# Side-chain swaps in a nanobody designed against acyl carrier protein

The target was an acyl carrier protein from Streptomyces.

Target sequence: MKLEEVVSDVIQIPVGEVDDNLGPVRDARWTSLKQMQLIIALEERYGTSFSRQDVRAMKTVGAVREVLRSKGVSAA

Starting nanobody, numbered sequentially rather than by an antibody scheme: QLQLVESGGGLVQAGGSMRLSCAASGTSSPVLMGWHRQAPGKQRELVAKIADPYSAYDDSVKGRFTISRDNTKNTVYLQMNSLKVEDTAVYYCAAWTEDDFDDPYWGQGTQVTVSS

Structure prediction before any mutation:
Amino acid sequence: MKLEEVVSDVIQIPVGEVDDNLGPVRDARWTSLKQMQLIIALEERYGTSFSRQDVRAMKTVGAVREVLRSKGVSAA
Amino acid sequence: QLQLVESGGGLVQAGGSMRLSCAASGTSSPVLMGWHRQAPGKQRELVAKIADPYSAYDDSVKGRFTISRDNTKNTVYLQMNSLKVEDTAVYYCAAWTEDDFDDPYWGQGTQVTVSS
């Protein structure tokens, strides 16, 4: 499943509005609750776990993609 | 501020089942809740966490334990099935609020003892 689709489903933002610059600074719909839900959803979807440092780096969709790539996960 | 109260611990035979409960009360609503455990002489480790409807489990308990949350009561449950002696530990409820991702609130713990 593509990363944009996971973000769209969890954050509840239409998939057409999901780009690499989307994050909680740009869009208030990306709340702290949604952030925690997204982290758990990504861990279960991709079979990985995120460190505290990983989570702090996830400030945009693009940053999430890079963290996943660093763990050998293809989310394209 | 949150206060967490665990209940449901006790003694159970291997292969048995037990359900833990943790009620959160206070002025804050937790965004993430979970269970950790600490066996004698070991560090406290994650068992399960939930930000409903999403949940995650340590590999050692997958398929045997189920975490669930009743958001109307701010209560989290841990259903433990097919218990093993190695599940013996003090089980701690944890809750994270919106402002404090790295610094959860903890309960006082409830003992779970699994006898062979």

All structures and binding outcomes here were predicted computationally, and none was measured in an assay.

## Round 1: Pro53Gly and Ala56Pro

Both swaps fell in the binder's CDR2, where Pro53 grazed target Gln37 and Ala56 rested against target Glu44. For this variant, predicted affinity declined sharply.

No reliable pose emerged, so contacts could not explain the drop. Removing one proline and adding another may have disturbed the loop's shape. The starting design remained the template, the best design so far and the base for the next swap.

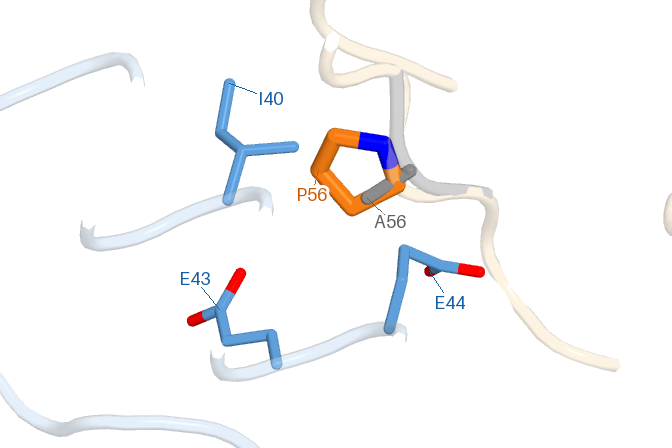
Ala56Pro laid onto the earlier pose, with the old side chain in gray, the new one in orange, and target Ile40, Glu43 and Glu44 in blue. Only one of the repeated predictions is pictured each time, with dashes for its possible hydrogen bonds; a bond that most other predictions lack is treated as absent in the text.

## Round 2: Ala56Arg

Binder Ala56, lying against target Glu44, became arginine. The verdict was improved predicted binding, and this variant became the template.

The arginine formed a salt bridge with target Glu44, leaned on Glu43 and hydrogen-bonded to the backbone of Thr48. A long, positive side chain probably suited this acidic end of the helix better than a methyl group.

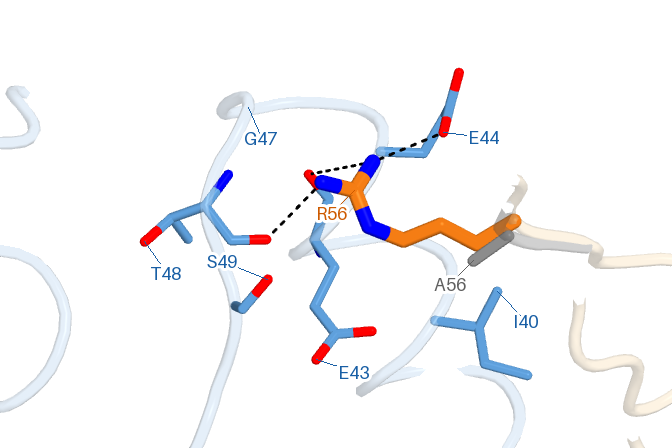
Ala56Arg with target Glu43, Glu44, Thr48 and their neighbors.

## Round 3: Pro53Arg

Binder Pro53, in light contact with target Gln37, was swapped for arginine. This left the modelled hold on the target looser than the template's.

Arg53 only brushed target Asp9, without a salt bridge, and binder Asp52 traded its backbone hydrogen bond to target Gln37 for side-chain contacts. Proline's value may have lain in shaping the loop.

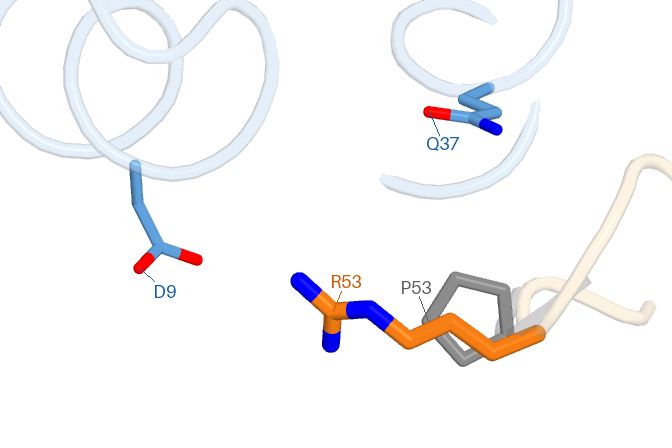
Pro53Arg with target Asp9 and Gln37.

## Round 4: Ser55Thr and Arg56Ala

Binder Ser55, which skimmed target Ile40 and Glu44, became threonine, while binder Arg56, the partner of Glu44, reverted to alanine. Computed affinity declined.

Thr55 stayed as peripheral as serine. Ala56 still touched Glu44 but lost the salt bridge and the bond to target Thr48. Binder Lys62 paired with Glu44 instead, apparently without making up the difference. Given round 2, the reversion was the likely cause.

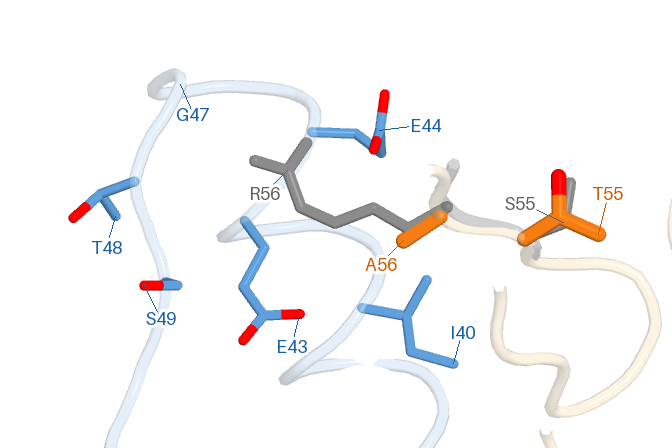
Ser55Thr and Arg56Ala near target Ile40, Glu43, Glu44 and Thr48.

## Round 5: Thr97Leu

Thr97, in the binder's CDR3, had no consistent contact with the target and was changed to leucine. The prediction came back as improved binding, so Leu97 joined Arg56 in the template.

Leucine made no consistent contact either, although binder Val31 now reached target Ser32. The contacts did not really explain the gain, which may have come indirectly through loop conformation.

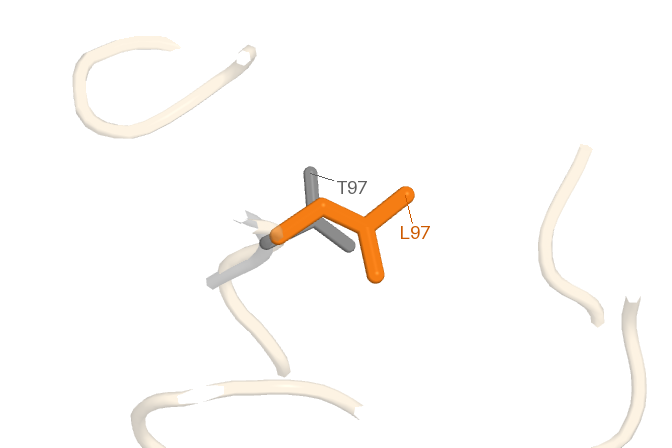
Thr97Leu, with no target residue near enough to draw.

## Round 6: Ile50Leu and Tyr54Gly

In the binder's CDR2, Ile50 only grazed target Ile40, whereas Tyr54 lay across target Val10, Gln37, Ile40 and Ala41. Swapping them for leucine and glycine left the predicted hold far looser.

The variant could not be placed on the target with confidence. Losing a ring from a largely hydrophobic patch was a plausible cause, though Leu50 may have contributed.

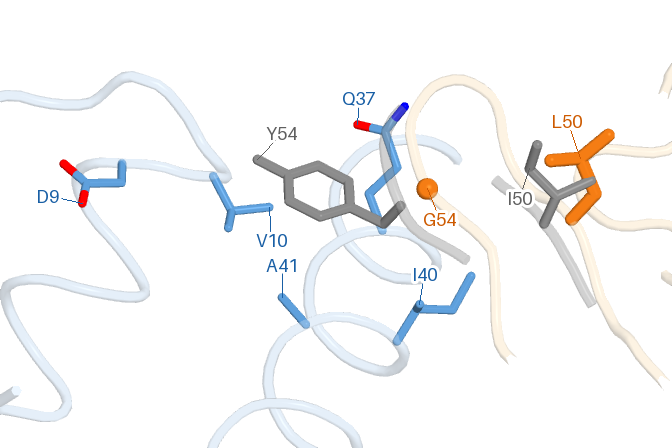
Ile50Leu and Tyr54Gly with target Asp9, Val10, Gln37, Ile40 and Ala41.

## Round 7: Tyr54Ala and Ser55Met

Binder Tyr54, covering that same patch, became alanine, and Ser55, at its edge, became methionine. Expected affinity fell steeply.

Ala54 kept target Gln37 and Ile40 but no longer reached Val10 or Ala41. Met55 added no real packing, and binder Val31 lost target Ser32. A larger neighbor apparently could not stand in for the ring.

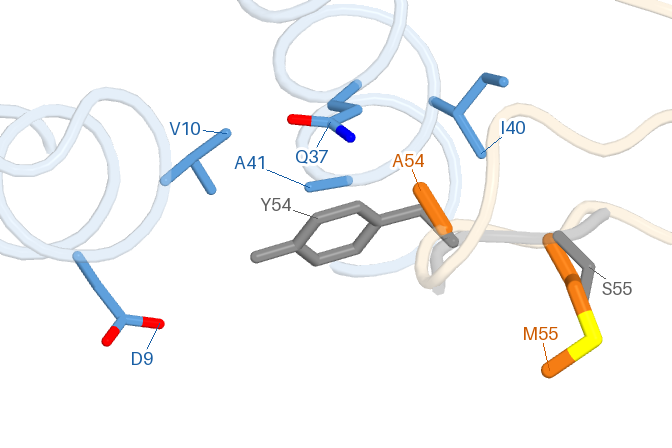
Tyr54Ala and Ser55Met near target Val10, Gln37, Ile40 and Ala41.

## Round 8: Val31Trp

Val31, in the binder's CDR1, sat against target Ser32, Leu33 and Met36. The computed verdict on tryptophan here was reduced binding.

Trp31 touched the same residues, but binder Ala51 lost target Met36 while binder Leu32 picked up target Ile40. The bulky indole probably shifted the surrounding packing without finding new partners of its own.

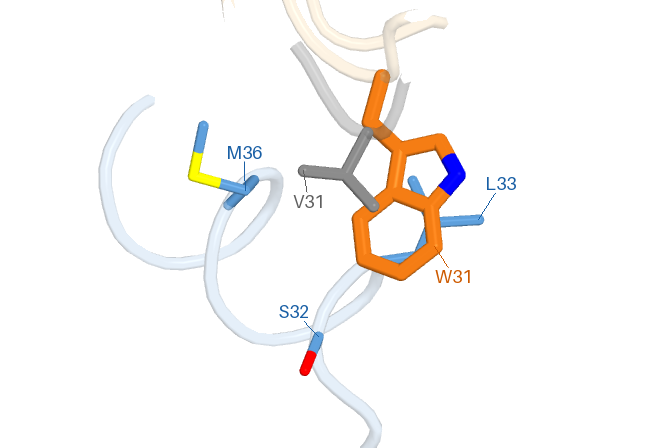
Val31Trp with target Ser32, Leu33 and Met36.

## Round 9: Tyr54Arg and Asp102Trp

Binder Tyr54, on the patch around target Ile40, became arginine. Asp102 in CDR3, which touched target Arg52 and formed a salt bridge with target Arg56, became tryptophan. Together they left the modelled grip much looser.

Arg54 paired with target Asp9 but lost Val10. Trp102 lay against target Arg52, Val55 and Arg56, giving up the salt bridge and a backbone hydrogen bond to Arg52. Putting charge on a greasy patch and removing it beside a basic one could each have hurt.

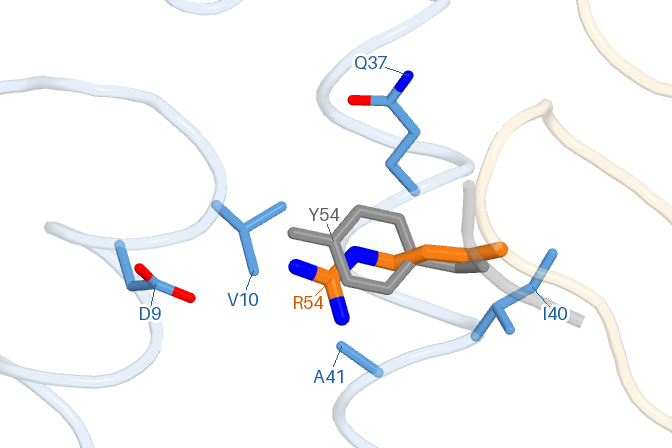
Tyr54Arg with target Asp9, Val10, Gln37, Ile40 and Ala41.

## Round 10: Asp99Gly and Phe101Tyr

In the binder's CDR3, Asp99 had no stable target contact and Phe101 rested on target Met36. With glycine and tyrosine in their places, predicted affinity improved, and both swaps entered the template.

Tyr101 kept Met36 and added target Ser51, Arg52 and Val55, while Gly99 lightly touched target Ser32, Gln35, Met36 and Val55. Glycine may have let the loop settle closer and seat the ring, but neither swap was tested alone.

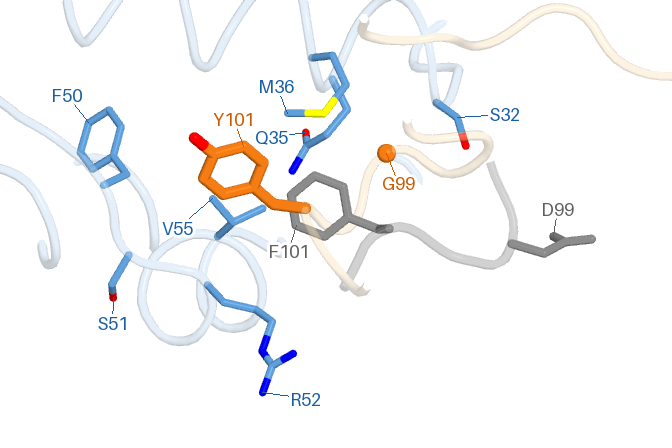
Asp99Gly and Phe101Tyr near target Ser32, Gln35, Met36, Ser51, Arg52 and Val55.

## Round 11: Asp103Gly

Binder Asp103, in CDR3, formed a salt bridge with target Arg52 in the new template. The verdict on glycine here was weaker predicted binding.

Gly103 offered Arg52 only a backbone hydrogen bond. Binder Glu98 and Gly99 engaged target Ser32, while binder Ala51 lost target Met36. The missing charge pair likely outweighed the gains.

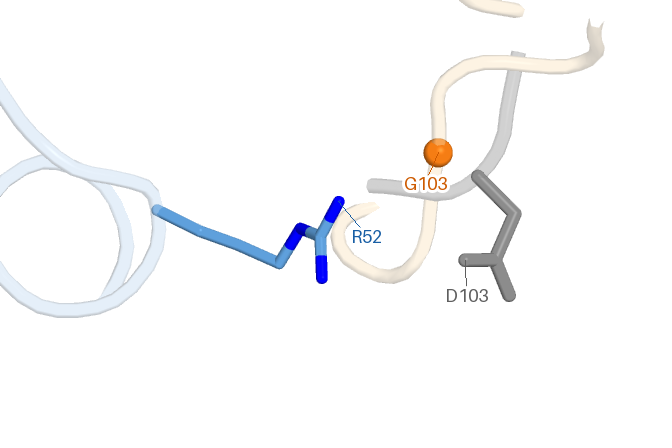
Asp103Gly with target Arg52.

## Round 12: Ala51Val

Binder Ala51, in CDR2, was tucked against target Met36 and Gln37. Valine there left the computed hold looser.

Val51 touched target Gln37 and Ile40 but not Met36. Elsewhere, binder Leu32 gained target Ile40, binder Glu98 gained target Ser32 and Leu33, and binder Val31 lost Ser32. Such reshuffling suggested there was little room for a branched side chain.

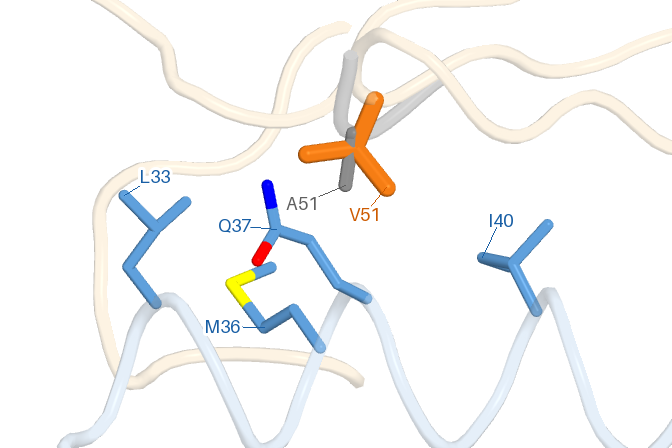
Ala51Val with target Leu33, Met36, Gln37 and Ile40.

## Round 13: Asp100Ser and Asp103Ser

Two binder aspartates became serine: Asp100, which skirted target Arg52, Val55 and Arg56, and Asp103, the partner of Arg52. Predicted affinity dropped sharply.

Neither serine kept a steady contact, although binder Glu98 gained target Ser32. CDR3 had probably lost much of its attraction to this basic helix.

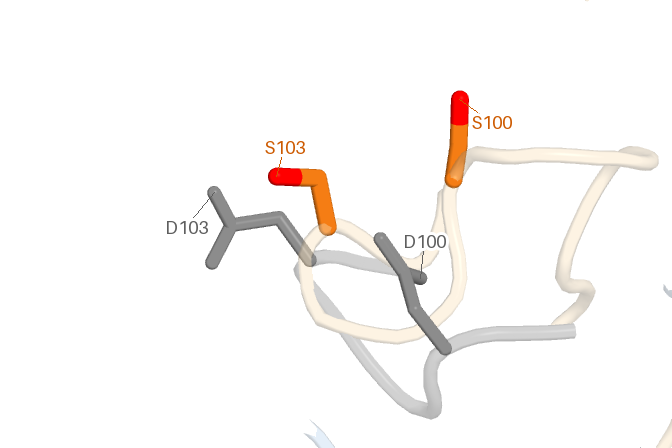
Asp100Ser and Asp103Ser, with the old binder laid onto the new pose and no target residue near enough to draw.

## Round 14: Asp103Ser

This time only binder Asp103, paired with target Arg52, became serine. The modelled verdict was reduced binding, though less drastically than in round 13.

Ser103 again lost contact, and a new backbone hydrogen bond from binder Asp102 to Arg52 apparently did not compensate. The milder decline suggested that Asp100 also mattered, perhaps through longer-range electrostatics.

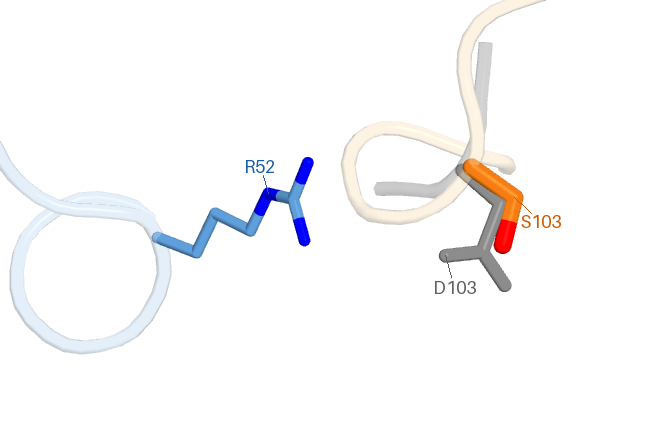
Asp103Ser with target Arg52.

## Round 15: Val31Leu and Asp102Tyr

Binder Val31, on target Ser32, Leu33 and Met36, became leucine. Binder Asp102, by now only grazing target Arg52, became tyrosine. The pair left the predicted hold looser.

Leu31 kept valine's partners and Tyr102 met target Arg52 and Val55, but binder Ala51 came off target Met36 and Gln37. As in round 8, added bulk may have unseated CDR2, though either swap could have been responsible.

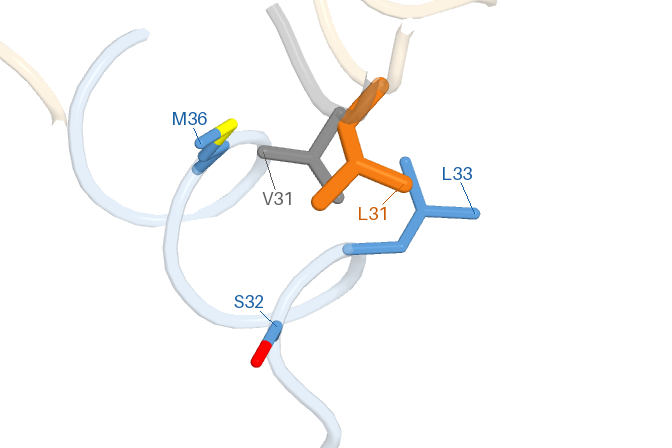
Val31Leu with target Ser32, Leu33 and Met36.

## Round 16: Tyr101Asn

Binder Tyr101, spanning target Met36, Ser51, Arg52 and Val55, became asparagine. Computed affinity declined.

Asn101 made no lasting contact, and binder Val31 lost target Ser32. A short polar side chain probably could not cover the surface that the ring had.

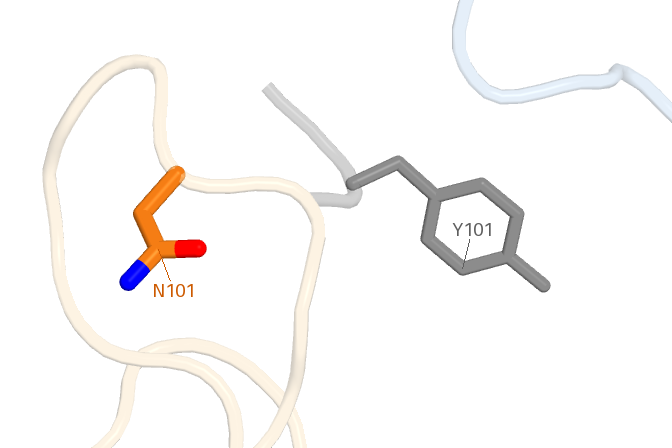
Tyr101Asn, with the old binder laid onto the new pose and no target residue near enough to draw.

## The final design and what the target wants

The best design came from round 10 and carried Ala56Arg, Thr97Leu, Asp99Gly and Phe101Tyr. Its predicted binding was far better than the starting design's, with moderate confidence in the modelled interface.

Final sequence: QLQLVESGGGLVQAGGSMRLSCAASGTSSPVLMGWHRQAPGKQRELVAKIADPYSRYDDSVKGRFTISRDNTKNTVYLQMNSLKVEDTAVYYCAAWLEGDYDDPYWGQGTQVTVSS

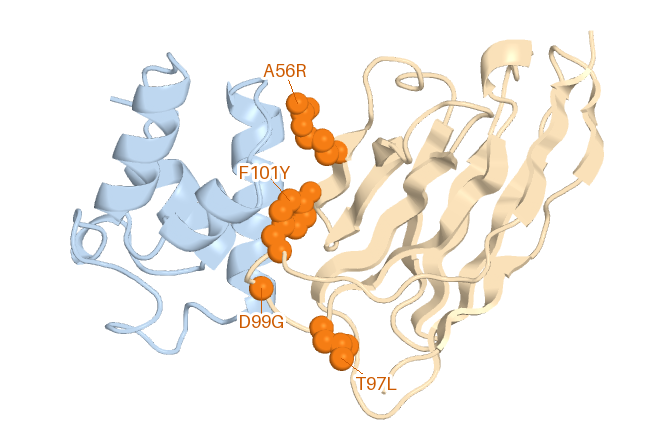
The final complex, with the target in pale blue, the binder in pale orange and the changed side chains as orange spheres.

The predictions favored aromatic rings at two binder positions: Tyr54 on target Val10, Gln37, Ile40 and Ala41, and Tyr101 between target Met36 and Val55. Every variant lacking Tyr54 fared far worse, although each also carried a second swap.

They also favored complementary charges, with binder Lys49 and Arg56 facing target Glu43 and Glu44, and binder Asp103, probably helped by Asp100, facing target Arg52. Around target Met36, the binder's compact Val31 and Ala51 were preferred. Binder Pro53, Leu97 and possibly Gly99 seemed to help through loop shape.

The predictions argued against enlarging binder positions 31 or 51, removing either ring, or neutralizing Arg56 or Asp103 on the binder, even when new contacts appeared elsewhere.